# Mutating a nanobody against Acaryochloris SepF

Target, the cell division protein SepF from Acaryochloris (possibly one domain of it): MDNLLPFQAISPHKIRVFHPKSFEDAQEAINAMKTDDMLLVNLAALENKLAQRLTDYLAGSTFALSGERMEIGRGVFLFAPPSFLISRMMASA

Starting nanobody (VHH): EVQLLESGGGLVQPGGSLRLSCAASGFTLSDYTVSWVRQAPGKGPEWVSGIINIGGILYYARSVEGRFTISRDNSKNTLYLQMNSLRAEDTAVYYCAKFDEEDDPIASIDKSHRGQGTLVTVSS

Predicted complex (target, then binder):
């Protein structure tokens, strides 16, 4: 216990939640992934054309960063940088 | 009051196993994204595994893939981490953490959203 560091503020890995409504919001999400953050991105409220454009942008950017993408609900995506692995949990009560 | 109590740590040999428990009170565990975070001596904290409250998705750090299994027992309001094939580099204090939905992003965990930790030492 004697060598514990303060937990706050020094973790390089985060789970970030985004509700992007514009290209600028999607850029912010990608910048977070560049710092090795896992992203939960909700596009479900967007018009189909905008949602597709942002999805394509995020998917291409995630591929370039060697990350993985998973749709986890209708219009909701998890983007994982290469330091994390994601899978679907068995149904729980 | 919201509490998270970690237990199950100890001294084990390399290749051994431990099961960590995190008993939650004051909130319903399944309503939140919950995670295990560890901090090795002299290092910053590292996200190990978690359950995302949307879509029932699990995540694991690549370093623990295939060796650690996260699970949740909603009837006991308890989160678990089964750790198998333990290695010296797994030595750390392990914390259970709850993400507050009002915090954006789910980045910072202060003392009110984690327990005191349980020490795991893997040594021959």

The site is mostly β-strand. Binder residues G56, L58, Y60 and R62 form a ladder of backbone hydrogen bonds with SepF M89, S87, L85 and S83. Beside it, the CDR2 side chains I52, I54, I57 and Y59 cover a hydrophobic patch that includes SepF M38, I72, L78 and F84. The framework cradles SepF F7, and CDR3 reaches SepF I15.

Nothing here has been assayed: the structures and all effects on binding are computed. Numbering is sequential along each chain, not by an antibody scheme, and target residues are always marked as such. Each step mutates the incumbent, the best design so far.

## Step 1: I54L

With I54L, the nanobody is predicted to bind about as well as before. This CDR2 isoleucine rests on SepF I72, and leucine keeps that contact while also reaching SepF L40. Either aliphatic shape seems to suit the patch, and the starting design remains the incumbent.

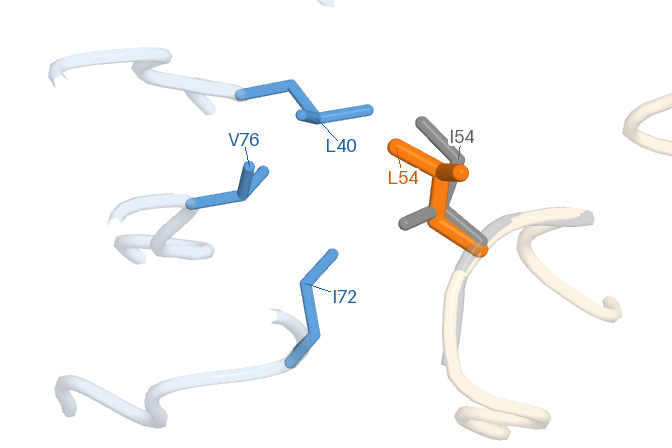
I54L beside SepF L40, I72 and V76, with the old side chain gray, the new one orange and target residues blue. In every panel, a dashed line is a polar contact in that particular model; a bond that most other predictions lack is treated as absent in the text.

## Step 2: D104G

Assuming the binder acquires D104G, the modelled complex is as stable as before. This CDR3 position only grazes SepF V17 as either residue, so there is probably little to lose with the side chain. The mutation is not kept.

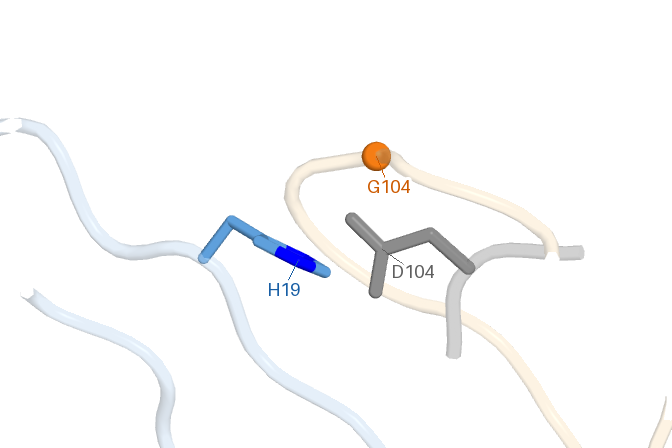
D104G near SepF H19, with the old binder laid onto the new pose.

## Step 3: I106D

I106D seems to help predicted binding. The CDR3 isoleucine lies against SepF I15, whereas aspartate makes no lasting contact with the target. Losing a hydrophobic contact does not explain a gain; perhaps the loop sits better with a polar residue facing solvent. This design becomes the incumbent.

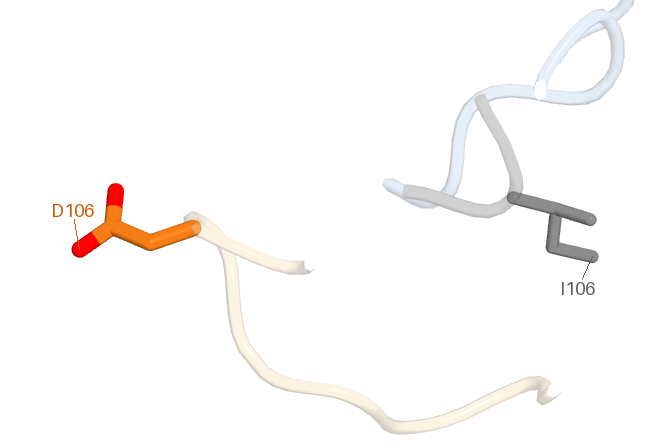
I106D, with the old binder laid onto the new pose and no target residue close enough to draw.

## Step 4: E102N

With E102N, predicted affinity is maintained. Neither residue at this CDR3 position engages the target. In the framework, W47 trades SepF H13 for SepF I10 and A61 leaves SepF F84, to no apparent net effect. The incumbent stands.

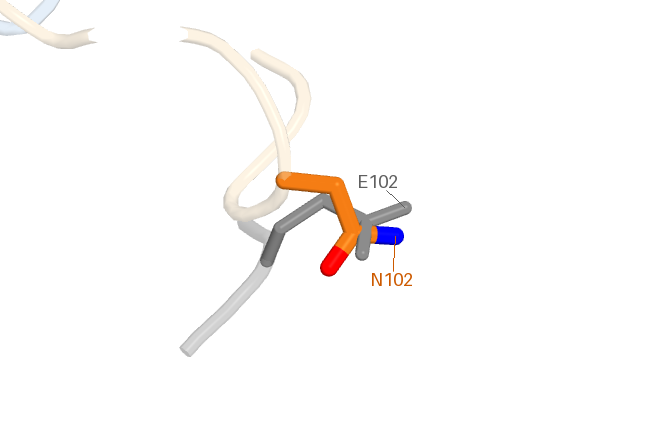
E102N, with the old binder superposed on the new pose and no target residue in range.

## Step 5: S112K

The prediction is that S112K leaves binding unchanged. Serine and lysine at this CDR3 position both lack a steady partner on SepF, so the new charge presumably meets only water. S112 stays.

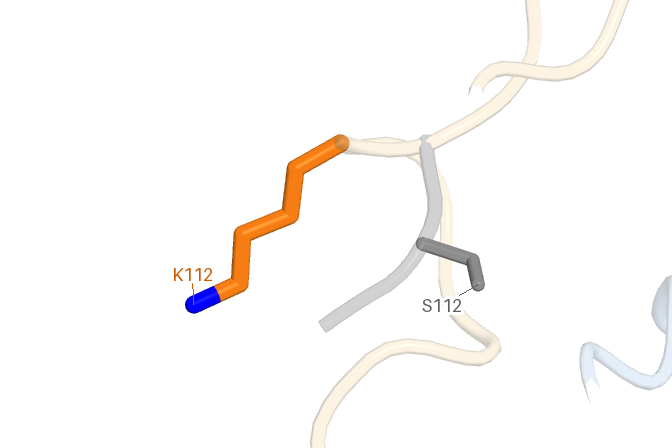
S112K, with the old binder laid onto the new pose and no target residue near enough to show.

## Step 6: I54V/G56T/E102Y

If I54V/G56T/E102Y is made, the nanobody is expected to bind worse. In CDR2, the smaller V54 still meets SepF I72, while T56 keeps the backbone bond to SepF M89 and adds packing against it. In CDR3, Y102 brushes SepF V17 and L40, where glutamate had no partner.

Elsewhere, binder Q39 picks up SepF L4 and L5, and binder I51 picks up SepF M89. These added contacts do not account for the loss, and no single mutation can be blamed. All three are dropped.

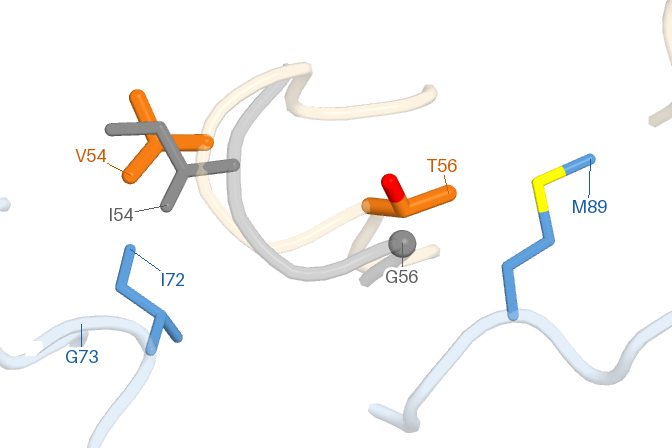
G56T and I54V with SepF I72, G73 and M89.

## Step 7: I52W/L58Y/Y59N

As for I52W/L58Y/Y59N, predicted binding ends up far worse. In the incumbent, I52 sits on SepF L78, L58 pairs with SepF S87 and leans on SepF M89, and Y59 covers SepF M38 and F84. The mutant cannot be placed reliably, so its contacts are unknown. Enlarging two CDR2 side chains while removing the ring from a third plausibly spoils the fit to the hydrophobic patch. The set is discarded.

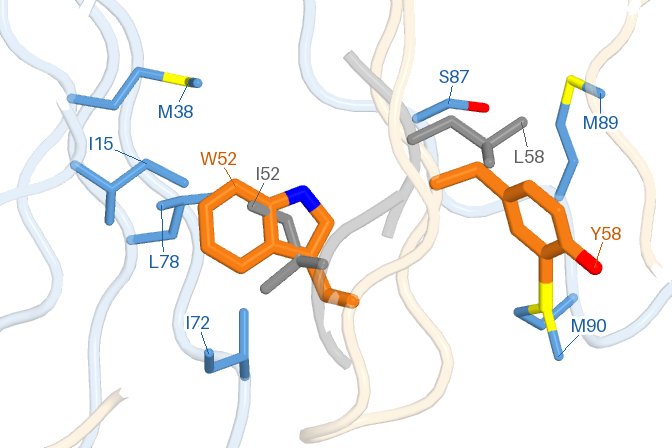
L58Y and I52W among SepF I15, M38, L78, S87 and M89.

## Step 8: D103N/D106I/S108T

With D103N/D106I/S108T, the complex is predicted to be less stable. The restored I106 lies against SepF K14 and I15, while CDR3 positions 103 and 108 have no steady contact before or after. The pose shifts, and binder W47 loses SepF K14. The result agrees with step 3 in favoring aspartate at 106, although the other two mutations may contribute. The incumbent is unchanged.

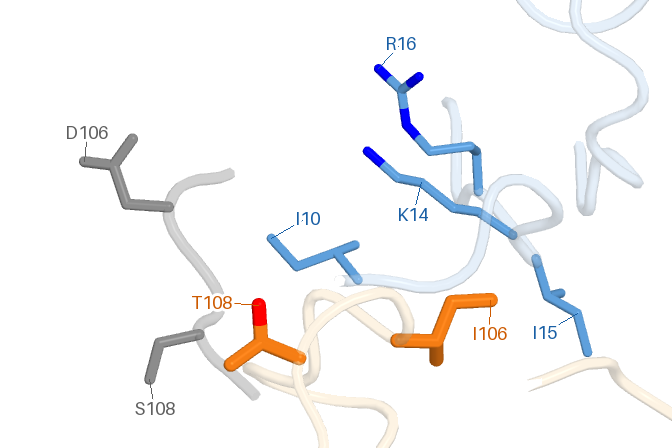
D106I and S108T near SepF I10, K14, I15 and R16, with the old binder laid onto the new pose.

## Step 9: G56P

G56P appears to help binding in the model. Proline preserves this CDR2 position's backbone hydrogen bond with SepF M89 and lays its ring against the methionine. Binder I51 also gains SepF M89, and I57 gains SepF L78 and I86.

Threonine made similar contacts with SepF M89 in the losing set of step 6, so packing may not be the whole reason. Proline also restricts the backbone and may hold it ready for strand pairing. P56 joins D106 in the incumbent.

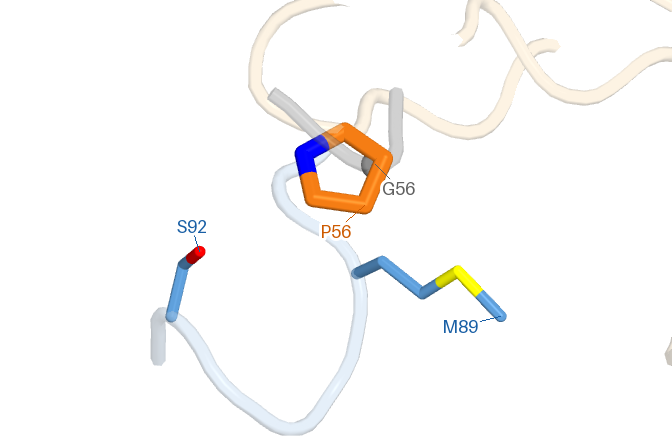
G56P beside SepF M89 and S92.

## Step 10: I57S

Computed affinity holds steady with I57S. The CDR2 isoleucine nestles among SepF M70, I72, L78, I86, S87 and R88, a surface that serine only skims. The pose shifts, however: G55 forms a backbone hydrogen bond with SepF I72, I54 reaches SepF V76, and Y59 reaches SepF I15. Those gains may offset the lost packing. The incumbent keeps I57.

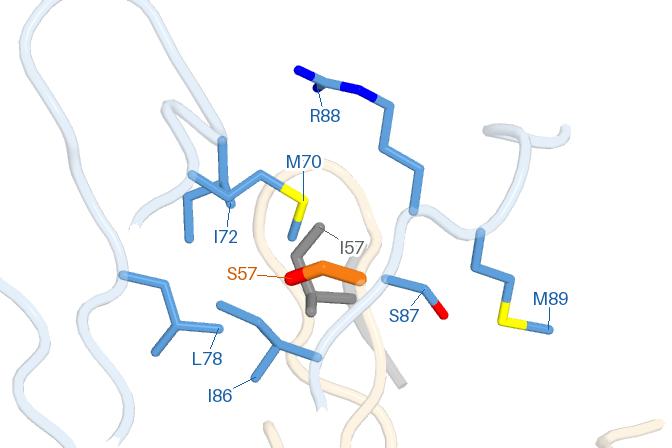
I57S among SepF M70, I72, L78 and I86 to M89.

## Step 11: L58S/F99L/E101T

The expectation is that L58S/F99L/E101T weakens binding. In CDR2, S58 keeps leucine's backbone pairing and its contact with SepF M89, and adds hydrogen bonds to SepF S87. In CDR3, L99 gives up the phenylalanine's contacts with SepF H13 and V17, while position 101 still just grazes SepF V17.

The pose shifts, taking W47 off SepF S11 and P12, and binder R72 off SepF M89. Lost packing may outweigh the new hydrogen bonds, which must compete with water, but the mutations cannot be separated. None is kept.

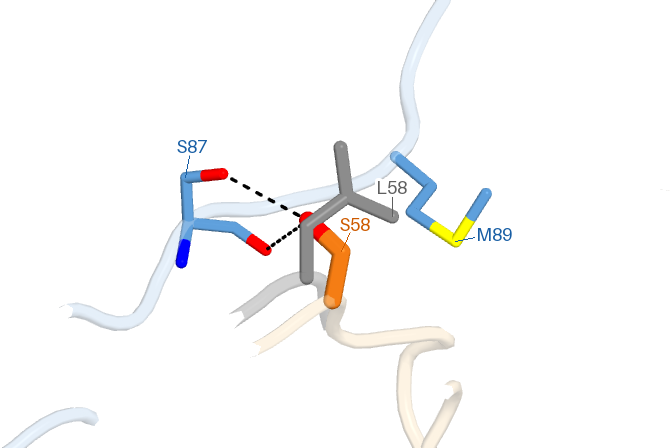
L58S beside SepF S87 and M89.

## Step 12: E101L/A107S/S108T

If E101L/A107S/S108T is made in CDR3, the nanobody is predicted to bind better. L101 settles onto SepF V17, which glutamate hardly reached. S107 hydrogen-bonds to the backbone of SepF I15, where alanine had no contact, and T108 loses serine's faint touch on SepF H13. Binder F99 leaves SepF V17, while V37, P45 and R114 close around SepF F7.

A leucine against a valine and a hydroxyl against a strand backbone both make chemical sense, though neither is tested alone. All three mutations enter the incumbent.

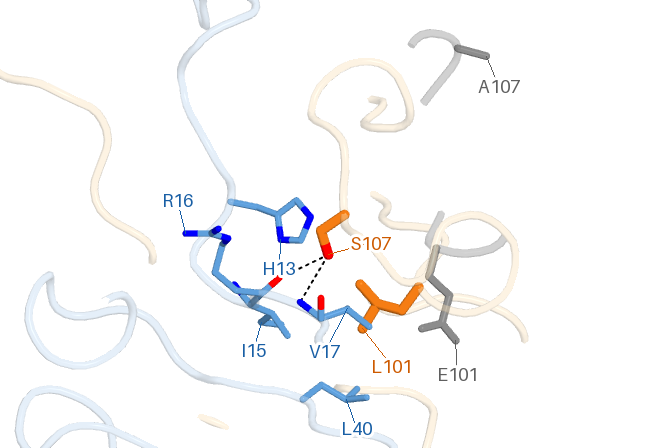
A107S and E101L with SepF H13, I15, R16, V17 and L40, the old binder laid onto the new pose.

## Step 13: D103N

With D103N, modelled binding ends up much as before. Neither the acid nor the amide holds on to SepF, so this CDR3 charge seems dispensable. That also makes D103N a less likely cause of the loss in step 8. D103 stays.

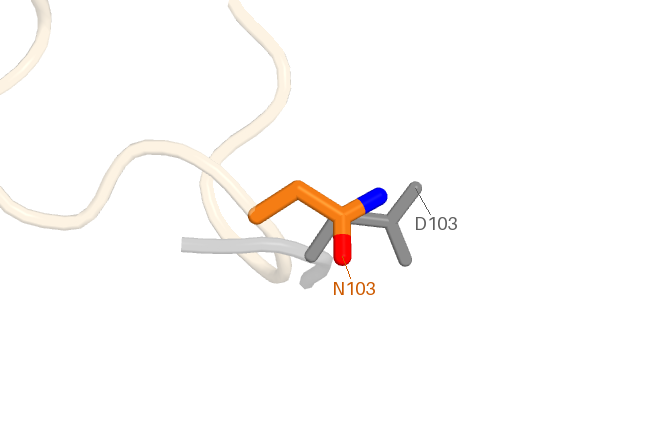
D103N, with no target residue close enough to draw.

## Step 14: I109F

Given I109F, the complex is computed to be about equally stable. The CDR3 isoleucine rests on SepF P12, whereas phenylalanine only brushes SepF S11 and P12, and neighboring T108 gains SepF H13. The larger ring apparently finds no pocket to fill, and it is not adopted.

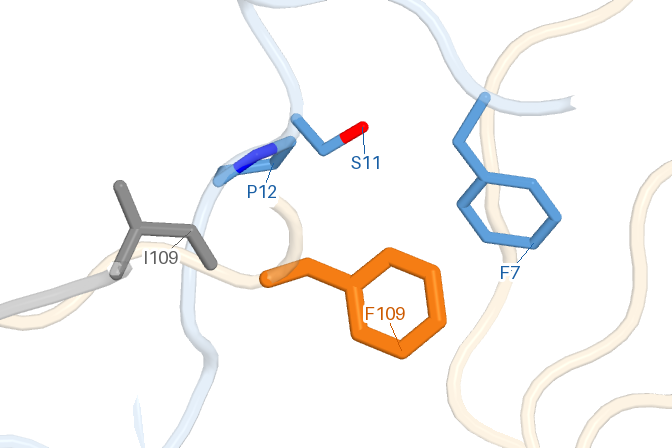
I109F near SepF F7, S11 and P12, with the old binder laid onto the new pose.

## Step 15: I52Y/I57Y/Y59R

I52Y/I57Y/Y59R seems to hurt predicted binding severely. Beforehand, I52 contacts SepF I15 and L78, I57 fills the surface around SepF I72 and I86, and Y59 covers SepF I15, M38 and F84. Afterwards, no trustworthy arrangement of the complex emerges.

Two bulky rings and a charge probably fit this nonpolar patch poorly. Step 7 also altered positions 52 and 59, which casts suspicion on them without isolating either. The incumbent stands.

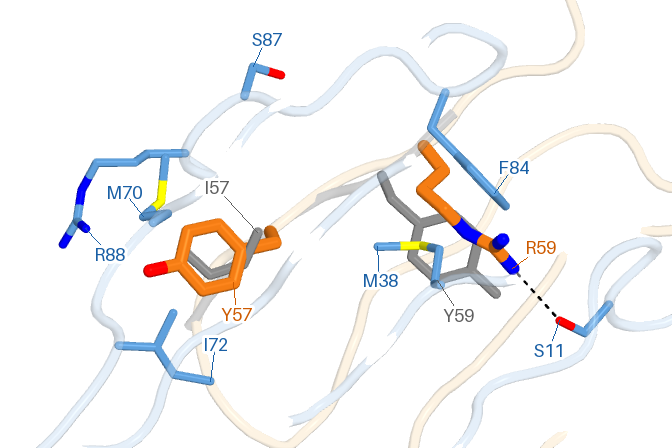
I57Y and Y59R among SepF M38, M70, I72, F84, S87 and R88.

## Step 16: D104E

After D104E, predicted affinity is about the same. Neither acid has a stable contact with SepF. Together with the glycine of step 2, this suggests a tolerant CDR3 position, and D104 remains.

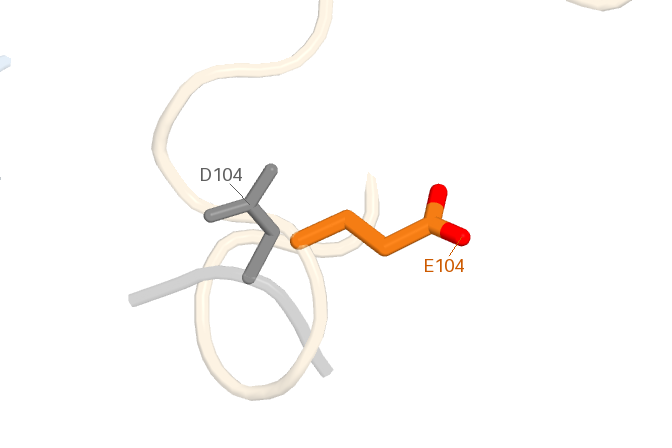
D104E, with no target residue in drawing range.

## Step 17: P56G/L101E/I109E

The model's guess is that P56G/L101E/I109E weakens binding. G56 retains the backbone bond to SepF M89 but loses the packing, E101 lets go of SepF V17, and E109 lets go of SepF P12. Binder I51 and R72 also leave SepF M89, and I57 leaves SepF I86. Three nonpolar contacts disappear at the mutated positions together, so this step alone cannot say which matters. The set is rejected.

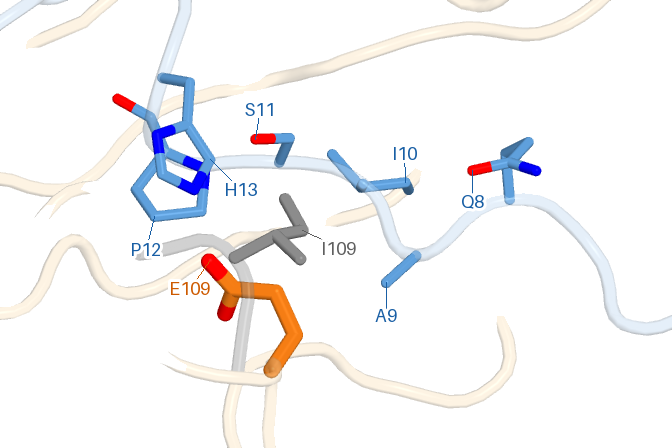
I109E beside the SepF loop from Q8 to H13.

## Step 18: I109E

If I109E is made alone, the nanobody is expected to bind about equally well. The contact with SepF P12 goes and the pose shifts, with V37 and P45 leaving SepF F7 and R114 gaining SepF I10. Since this is tolerated, the loss in step 17 more likely comes from P56G, L101E or both. I109 is retained.

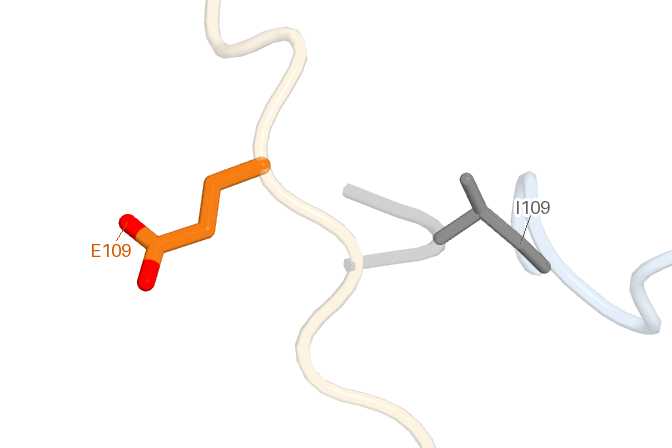
I109E, with the old binder laid onto the new pose and no target residue near enough to draw.

## The final design: G56P/E101L/I106D/A107S/S108T

The best design is the incumbent from step 12. It is predicted to bind far better than the start, and its interface is modelled with confidence.

Final nanobody: EVQLLESGGGLVQPGGSLRLSCAASGFTLSDYTVSWVRQAPGKGPEWVSGIINIGPILYYARSVEGRFTISRDNSKNTLYLQMNSLRAEDTAVYYCAKFDLEDDPDSTIDKSHRGQGTLVTVSS

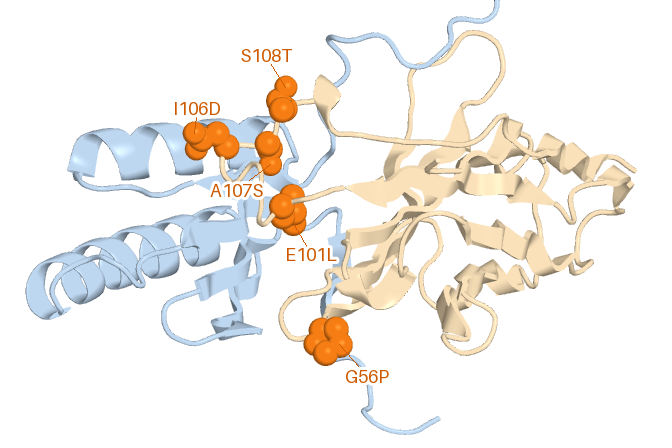
The whole final complex, with SepF pale blue, the nanobody pale orange and the side chains that differ from the start as orange spheres.

## What SepF wants from a binder

The predictions favor a binder that pairs its backbone, at positions 56, 58, 60 and 62, with SepF S83 to M89. Proline at 56 is preferred to glycine. Alongside, the favored design puts aliphatic residues at 52 and 58 and tyrosine at 59. Position 54 takes isoleucine or leucine, and 57 tolerates serine, with a shift in pose, despite isoleucine's broad contacts. Framework W47 and the residues around SepF F7 complete the interface, though their preferences are untested.

In CDR3, the predictions favor aspartate over isoleucine at 106. They also favor L101, S107 and T108 as a group, which puts a hydrophobic side chain on SepF V17 and a hydrogen bond on the backbone of SepF I15. The single mutations tried at 102, 103, 104, 109 and 112 make little difference.

The main thing to avoid is crowding CDR2 with large aromatics while replacing Y59 with a polar or charged residue, since both such combinations give large predicted losses. The sets that replace L58 and F99, or revert P56 and L101, also fare worse. Extra contacts alone are a poor guide on this surface, because a design can gain several and still lose predicted affinity.